Researcher: The target is the flagellar biosynthesis protein FlgN from Paenibacillus.

Target sequence: MSMTGMIEILQQQLNLYERLLVCEEEKKPLILANEVVKLNVLTQKEKLLTAQADELETNRLLMTARHFKELGFRNRSGILSDLIKSVNHPEEKRQLMEMHESLTRVLTRLKQINEENQMLIQQSLDFVNFSISLMVEDPNEDVTYQHPMSTNYGNKRNWYDSRA

Starting minibinder sequence: RRRALRRMLAIAERIQEAVDEIDDDDPERFTAQIEAWQILNDIADWYLNGADEEAERDIMARLRALRRRLGLR

Structure prediction before any mutation:
């Protein structure tokens, strides 16, 4: 009946996701600067935070399942918005709605930044693979390093914009 | 020299294929991507800077360790 325990878990989850968001934001300048050692340190911090967030999510789902069982519903939904619809106490409902909005905003932003960082890493991998392929494809040692990407990689659209 | 480079790249290619199969939501995907990126940069530097035999052995050890971590043969 009381949502106090659920609200506490959601607050702890929000705090962890906000710390993960800071970590994800810190990755981008490190990727661009090729700071791989610092990236490894940051990734280890993220593994710890993620494990804590996973534990909290398990507890949240258990509490959600218990709540629906006590109401006589079959145990089918871990969705927070469904839990909120089942809550009748106005202040508890308001607090849960506010937490839902905050979690949605942070997780959406976290997913977006994570996708951007994965794309940046993949571009860096592609660049190195391309550079190495030039070394393998030229059996003549006279042309040991001649790839054009060191000067113009990723700038083609900016070049068009500055000219037009 | 070039033979060693091709051997390194064969292992690196298998590693990158295995990383591509890891779920986007798995934090081990990004960790493996970073390590693969680190090793590939070192391969390029090694090849361009005299292909030192000690560095070659270190790079090969790191490739084999990452391959094992990803569960590859």
């Amino acid at each position: 009946m009381s949502m106090t325990g659920m609200i506490e878990i959601l607050q702890q989850q929000l705090n962890l996701y906000e710390r993960l968001l800071v970590c994800e934001e810190e990755k981008k300048p490190l990727i661009l600067a090729n700071e791989v050692v610092k990236l490894n340190v940051l990734t280890q911090k993220e593994k710890l935070l993620t494990a804590q967030a996973d534990e909290l999510e398990t507890n949240r789902l258990l509490m959600t399942a218990r709540h629906f069982k006590e109401l006589g519903f079959r145990n089918r939904s871990g969705i927070l918005s469904d839990l909120i619809k089942s809550v009748n106490h106005p202040e508890e409902k308001r607090q849960l709605m506010e937490m839902h909005e905050s979690l949605t905003r942070v997780l959406t932003r976290l997913k977006q930044i994570n996708e951007e960082n994965q794309m940046l890493i993949q571009q860096s991998l592609d660049f190195v693979n391309f550079s190495i392929s030039l070394m393998v494809e030229d059996p003549n040692e006279d042309v040991t390093y001649q790839h054009p990407m060191s000067t113009n990689y990723g700038n083609k659209r900016n070049w068009y914009d500055s000219r037009a | 020299r070039r033979r060693a480079l091709r051997r390194m790249l064969a292992i690196a290619e298998r590693i990158q294929e295995a990383v591509d199969e890891i779920d986007d939501d798995d934090p081990e995907r990004f960790t493996a991507q970073i390590e693969a990126w680190q090793i590939l940069n070192d391969i390029a530097d090694w090849y361009l800077n005299g292909a030192d035999e000690e560095a070659e052995r270190d790079i090969m050890a790191r490739l084999r360790a990452l391959r094992r971590r990803l569960g590859l043969r």

Modeller: Every structure and outcome here is computed, with no lab measurement behind it.

Researcher: Is the binder's I34→V variant a weaker or stronger partner for the target?

Modeller: Much stronger, by prediction, and it becomes the current lead. In binder helix 2, I34 rests against target L39. The shorter valine keeps that contact and adds target V36 and I121, while binder F30 gains target I31 and L39. Trimming the side chain may let the helix settle closer to this hydrophobic patch.

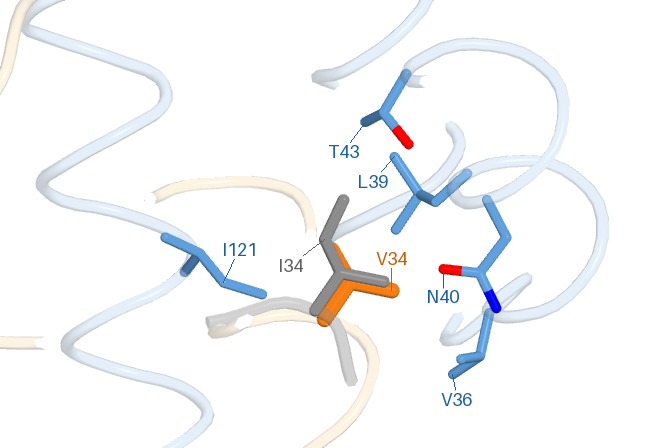
I34→V, with the old side chain gray, the new one orange, and target V36, L39, N40, T43 and I121 blue. The close-ups each come from a single predicted structure, whose polar contacts are dashed; the text follows the consensus of the predictions, so the two can differ.

Researcher: Does P27→W make the binder bind better?

Modeller: No, predicted binding is far worse. Binder P27, early in helix 2, only grazes target T50. With tryptophan there, this variant cannot be placed reliably on the target, so there are no contacts to explain the drop.

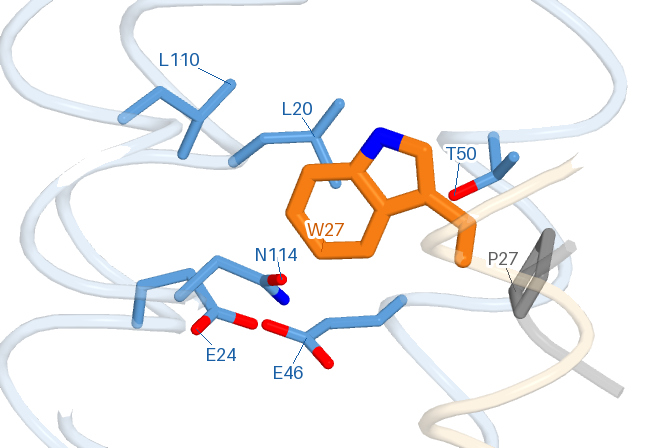
P27→W, with target L20, E24, E46, T50, L110 and N114.

Researcher: Suppose M8→I were present. Would this become a poorer binder?

Modeller: No, it is predicted to be about as good as before, and the edit is not kept. Neither side chain at this helix 1 position makes lasting contact with the target.

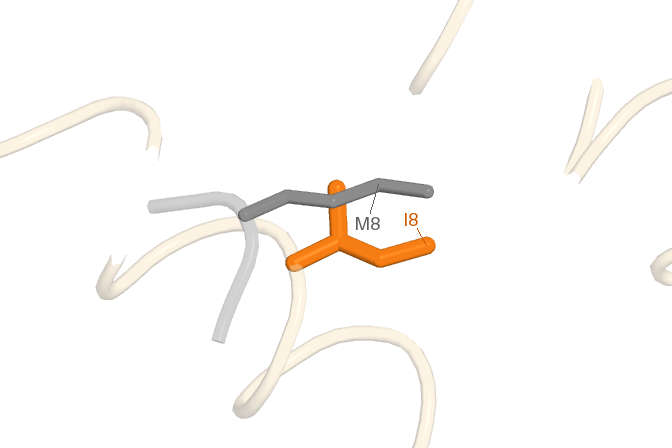
M8→I, with no target residue near enough to draw.

Researcher: Is D24→E/N41→V a weaker or stronger partner?

Modeller: Apparently neither, as modelled, so the current lead stays. Binder loop residue 24 goes from brushing target N114 and Q118 to a backbone hydrogen bond with Q118. Binder residue 41 touches the target only lightly either way, and binder A44 loses target M135.

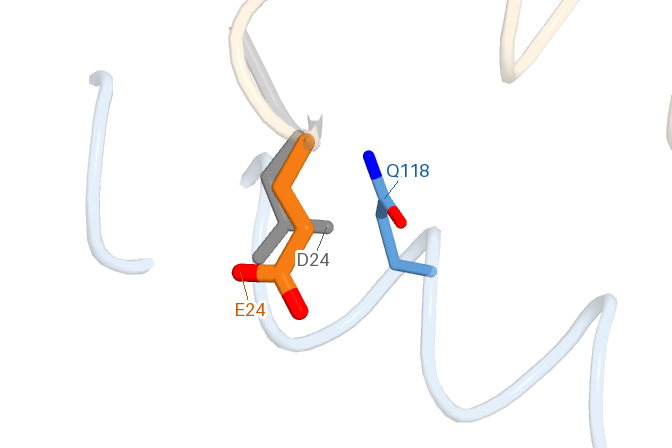
D24→E, with target Q118.

Researcher: Does E35→I improve binding?

Modeller: No, it is predicted to bind worse. E35 in binder helix 2 skims target N40, while isoleucine finds no steady partner. Elsewhere, the salt bridge from binder E28 to target K47 disappears, and binder Q16 moves its hydrogen bond from target N129 to Q122. The cost may therefore be indirect.

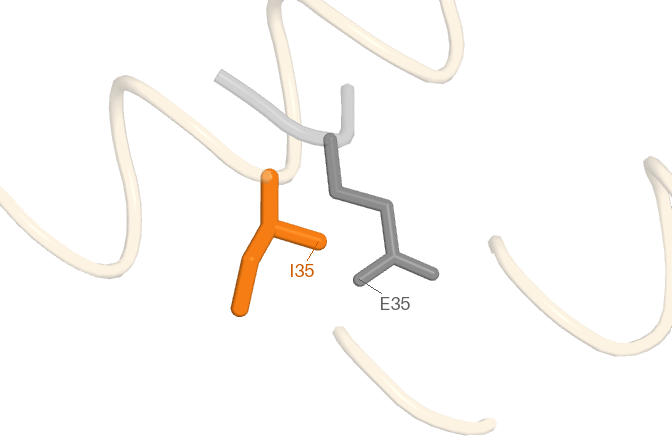
E35→I, with no target residue close enough to show.

Researcher: With A36→L, would the binder be poorer?

Modeller: Yes, poorer in the prediction. A36 in binder helix 2 just reaches target L125. Leucine loses even that, and binder Q16 and A44 let go of target N129 and M135, respectively. The extra bulk may disturb how the helices sit.

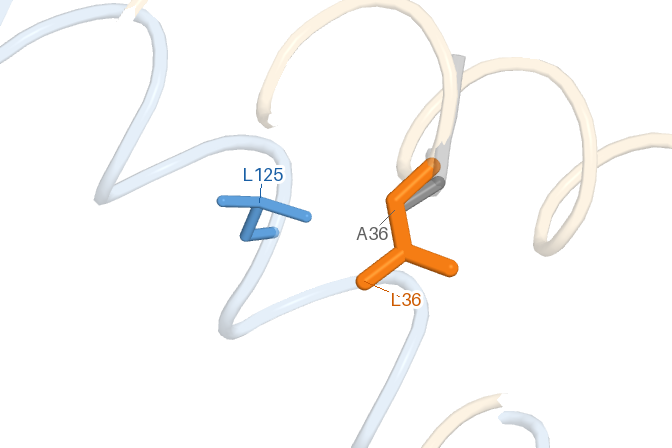
A36→L, with target L125.

Researcher: Is F30→Y a weaker or stronger partner?

Modeller: Weaker, the prediction suggests. F30 in binder helix 2 lies against target K27, I31, L39 and I121. Tyrosine keeps K27 but trades the hydrophobic partners for target N117 and Q118, and binder Q33 and L40 lose their packing on target L125 and I132. Perhaps a hydroxyl on a large, rigid ring reaches polar neighbours only by spoiling the fit.

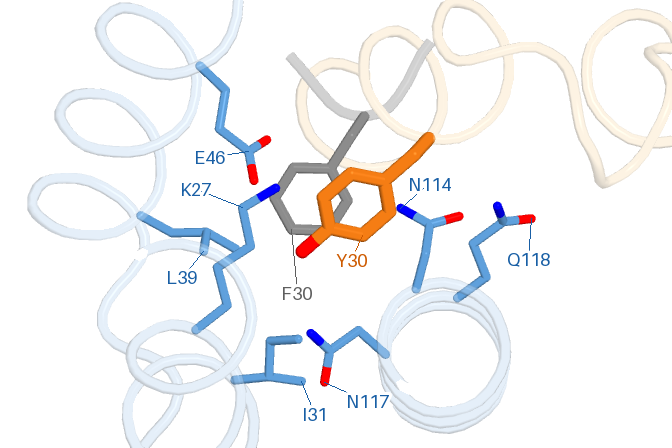
F30→Y, with target K27, I31, L39, N117 and Q118 among the residues drawn.

Researcher: Does F30→Q make it bind better?

Modeller: Yes, predicted binding goes up, and Q30 joins V34 in the current lead. Glutamine gives up the ring's contacts with target I31 and L39, but stays against I121 and hydrogen bonds to target K27 and Q118. Binder Q33 also bonds to target Q118. A flexible amide seems to suit this boundary between polar and hydrophobic surface.

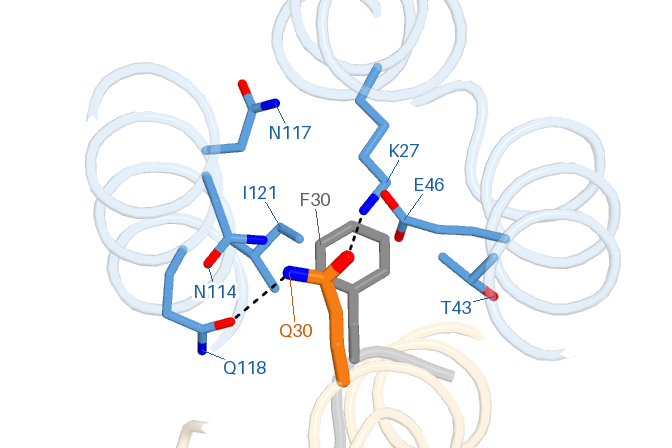
F30→Q, with target residues including K27, Q118 and I121.

Researcher: Suppose T31→E were added. Would binding be poorer?

Modeller: Yes, it is expected to be. T31 in binder helix 2 lightly touches target N40, T43, Q44 and K47. Glutamate packs against T43 and K47, hydrogen bonds to Q44 and forms a salt bridge with K47. However, binder P27 loses target K47 and T50, and binder Q30 loses its bond to target Q118, which may outweigh those gains.

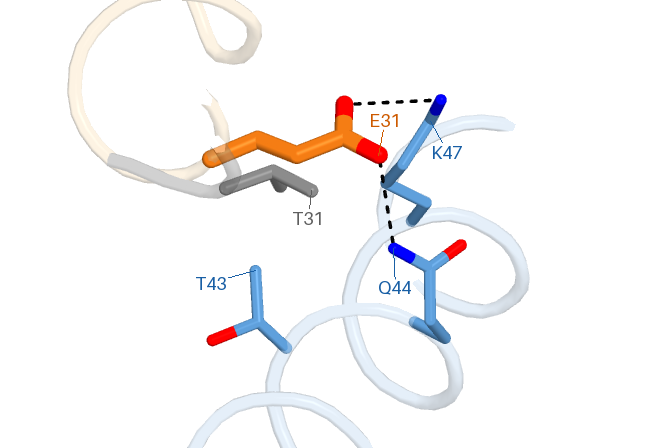
T31→E, with target T43, Q44 and K47.

Researcher: Is Q30→N/T31→D weaker or stronger?

Modeller: Weaker, as computed. Binder N30 bonds to target E46, N114 and Q118, but lacks glutamine's hold on target K27 and I121. Binder D31 makes the contacts that glutamate does, while binder Q33 loses its bonds to target Q118 and Q122 and its packing on L125. Neither edit can be blamed alone, though an acid at binder position 31 again accompanies losses nearby.

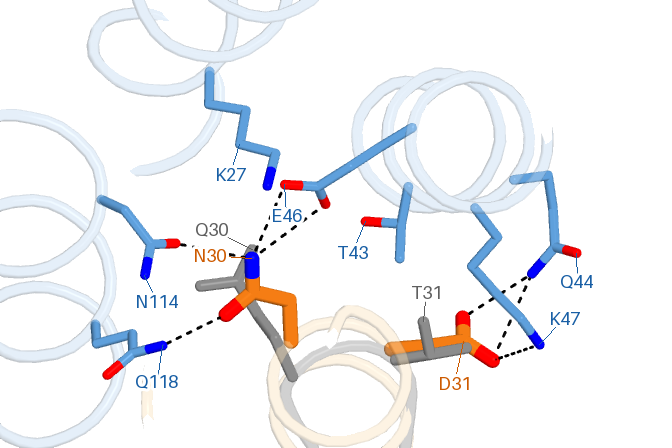
Q30→N/T31→D, with target K27, T43, Q44, E46, K47, N114 and Q118.

Researcher: Does P27→W/W37→L make the binder bind better?

Modeller: Yes, modelled binding rises, and both edits enter the current lead. Where proline meets target K47 and T50, binder W27 spreads across target L20, E24, E46, T50 and L110. Further along helix 2, L37 keeps target V36, S124 and L125 but gives up I31, L39 and I121.

P27→W alone fares far worse on the earlier design carrying F30 and W37, so context matters. A smaller residue at binder position 30, 37 or both may let the helix accommodate the new ring.

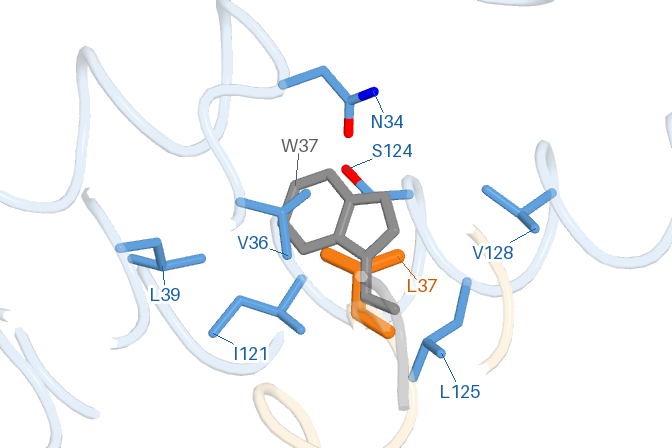
W37→L, with target N34, V36, L39, I121, S124, L125 and V128.

Researcher: If L9→M were present, would the binder be poorer?

Modeller: No, about as good by prediction, and the current lead is unchanged. Both side chains reach from binder helix 1 to target I132, so one hydrophobic residue appears to stand in for the other.

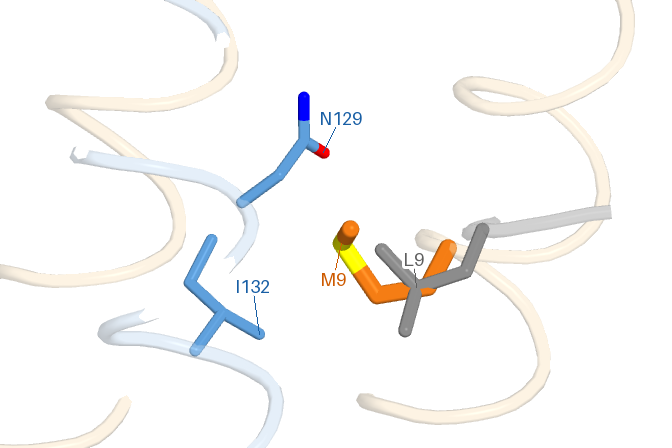
L9→M, with target N129 and I132.

Researcher: Is N41→Q a weaker or stronger partner?

Modeller: Neither, it appears from the prediction, so N41 stays. In binder helix 2, asparagine grazes target N34, V36 and V128. The longer glutamine hydrogen bonds to N34 and rests on V36, but those contacts bring no evident benefit.

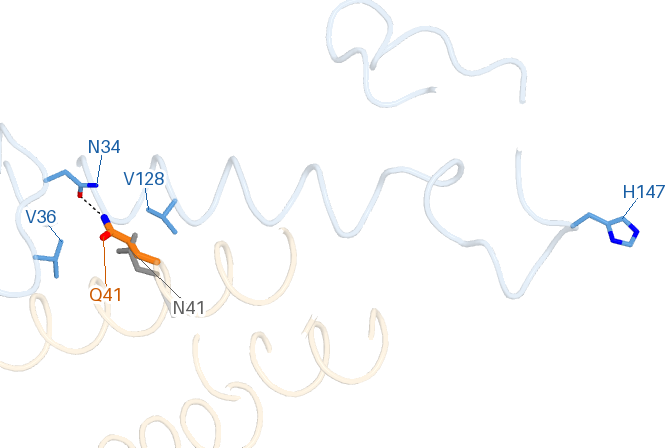
N41→Q, with target N34, V36, V128 and H147.

Researcher: Does L37→P improve binding?

Modeller: No, it is predicted to bind far worse. Binder L37 sits against target V36, S124 and L125, whereas the proline variant has no dependable bound arrangement. Proline lacks the backbone hydrogen that a helix uses for bonding, so it probably disrupts the middle of helix 2.

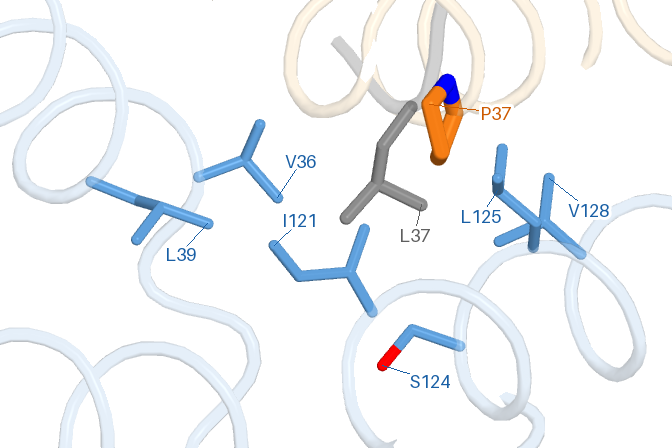
L37→P laid onto the earlier design's pose, with target V36, L39, I121, S124, L125 and V128.

Researcher: Suppose W27→P/R29→H were present. Would this be a poorer binder?

Modeller: Yes, a poorer one as modelled. Binder H29 keeps arginine's hydrogen bond and packing with target Q118, but proline reduces the broad footprint of binder W27 to a light touch on target T50. Losing the ring is a plausible cause, although this variant does not separate the edits.

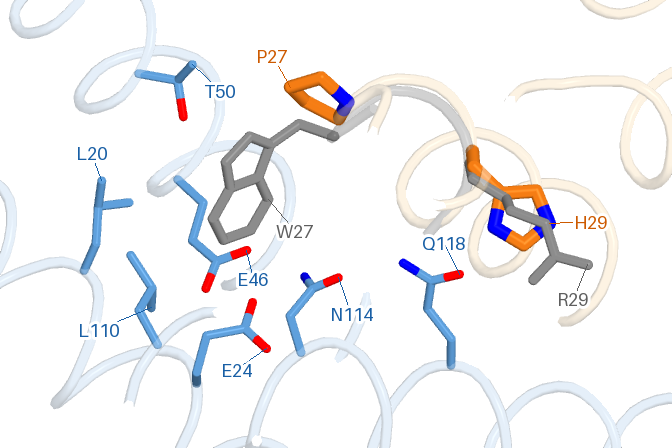
W27→P/R29→H, with target L20, E24, E46, T50, L110, N114 and Q118.

Researcher: Is D25→N a weaker or stronger partner?

Modeller: Apparently neither, by prediction, and it is not carried forward. D25 in the binder's loop forms a salt bridge with target K111 but also sits near the negative charge of target E115. Neutral asparagine only brushes K111, so the lost attraction and the relieved repulsion may cancel.

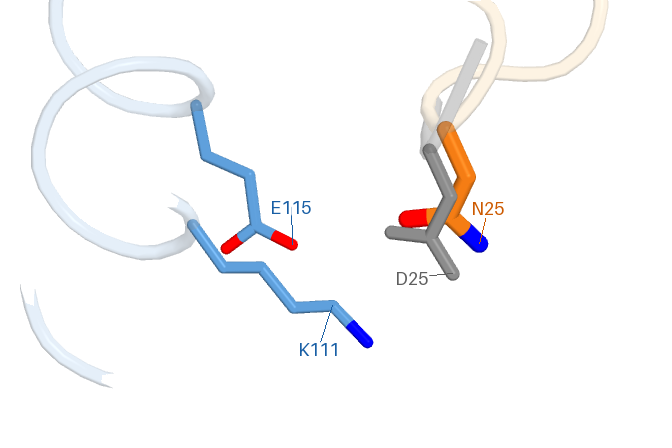
D25→N, with target K111 and E115.

Researcher: Does L9→M/A12→F make it bind better?

Modeller: Yes, computed binding goes up, and both edits join the current lead. In binder helix 1, M9 retains target I132, and F12 reaches target L125 where alanine has no steady contact. Binder L40 gains target L125, V128 and N129, though binder R2 and Q16 lose hydrogen bonds. Since L9→M alone changes little on the same design, the gain probably comes from F12 extending the hydrophobic contact.

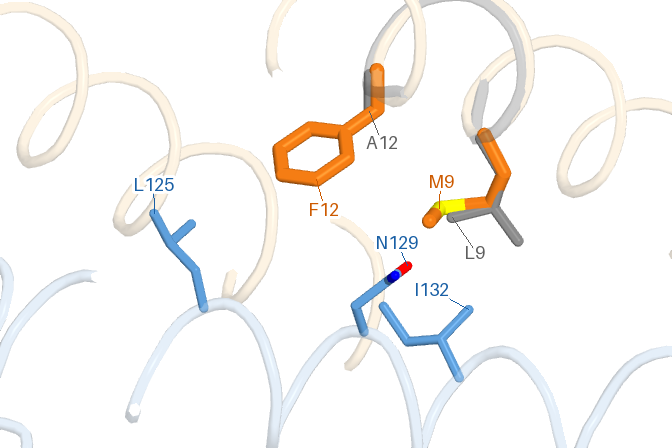
L9→M/A12→F, with the old binder laid onto the new pose beside target L125, N129 and I132.

Researcher: With Q16→N/V34→D, would the binder be poorer?

Modeller: Yes, far poorer in the prediction. Residue 16 in binder helix 1 skims target Q122 and L125 either way. Binder V34 lies against target L39, N40 and T43; aspartate loses N40 and hydrogen bonds to T43, while binder Q30 loses its bond to target K27. Burying a charge beside target L39 is likely costly, but neither edit is tested alone.

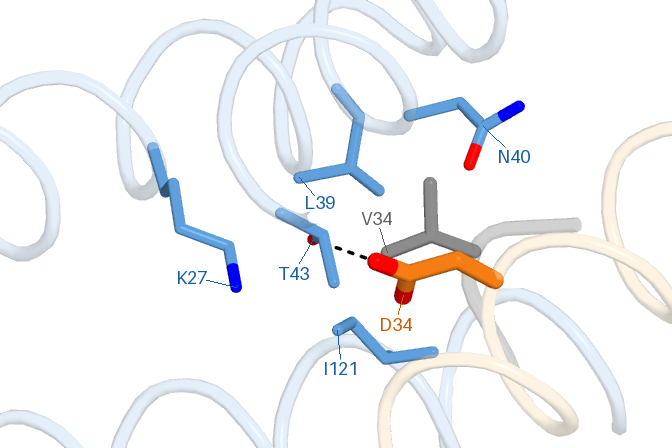
V34→D, with target K27, L39, N40, T43 and I121.

Researcher: Which design is best overall?

Modeller: The one carrying L9→M/A12→F/P27→W/F30→Q/I34→V/W37→L. It is predicted to bind far better than the start, with a confidently modelled interface.

Final sequence: RRRALRRMMAIFERIQEAVDEIDDDDWERQTAQVEALQILNDIADWYLNGADEEAERDIMARLRALRRRLGLR

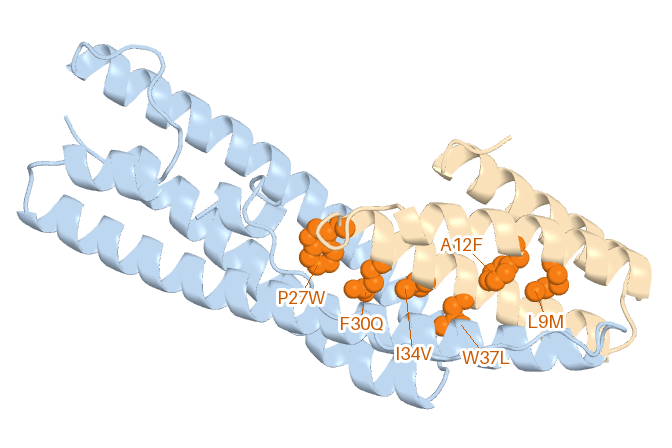
The final complex, with the target pale blue, the binder pale orange, and side chains that differ from the start as orange spheres.

Researcher: What does this target want from a binder?

Modeller: The predictions favor an interface carried mainly by binder helix 2. Position 34 suits a small hydrophobic residue, valine, against target L39, N40 and T43. Tryptophan at binder position 27 covers the patch around target L20, T50 and L110, but is favored only in designs that also have binder Q30 and L37. Position 30 suits a flexible amide that reaches target E24 and K27, while binder R29 and Q33 bond to target Q118.

Further along, the target offers a hydrophobic strip of L125, V128, I132, M135 and V136. Binder L37, L40, I43, A44, Y47 and L48 cover it from helix 2, helped from helix 1 by L5, leucine or methionine at 9, and phenylalanine at 12.

On the binder, the predictions argue against proline at 37, tyrosine at 30, isoleucine at 35, leucine at 36, an acid at 31 and, probably, a charge at 34. They also favor judging each new hydrogen bond or salt bridge alongside the contacts it displaces.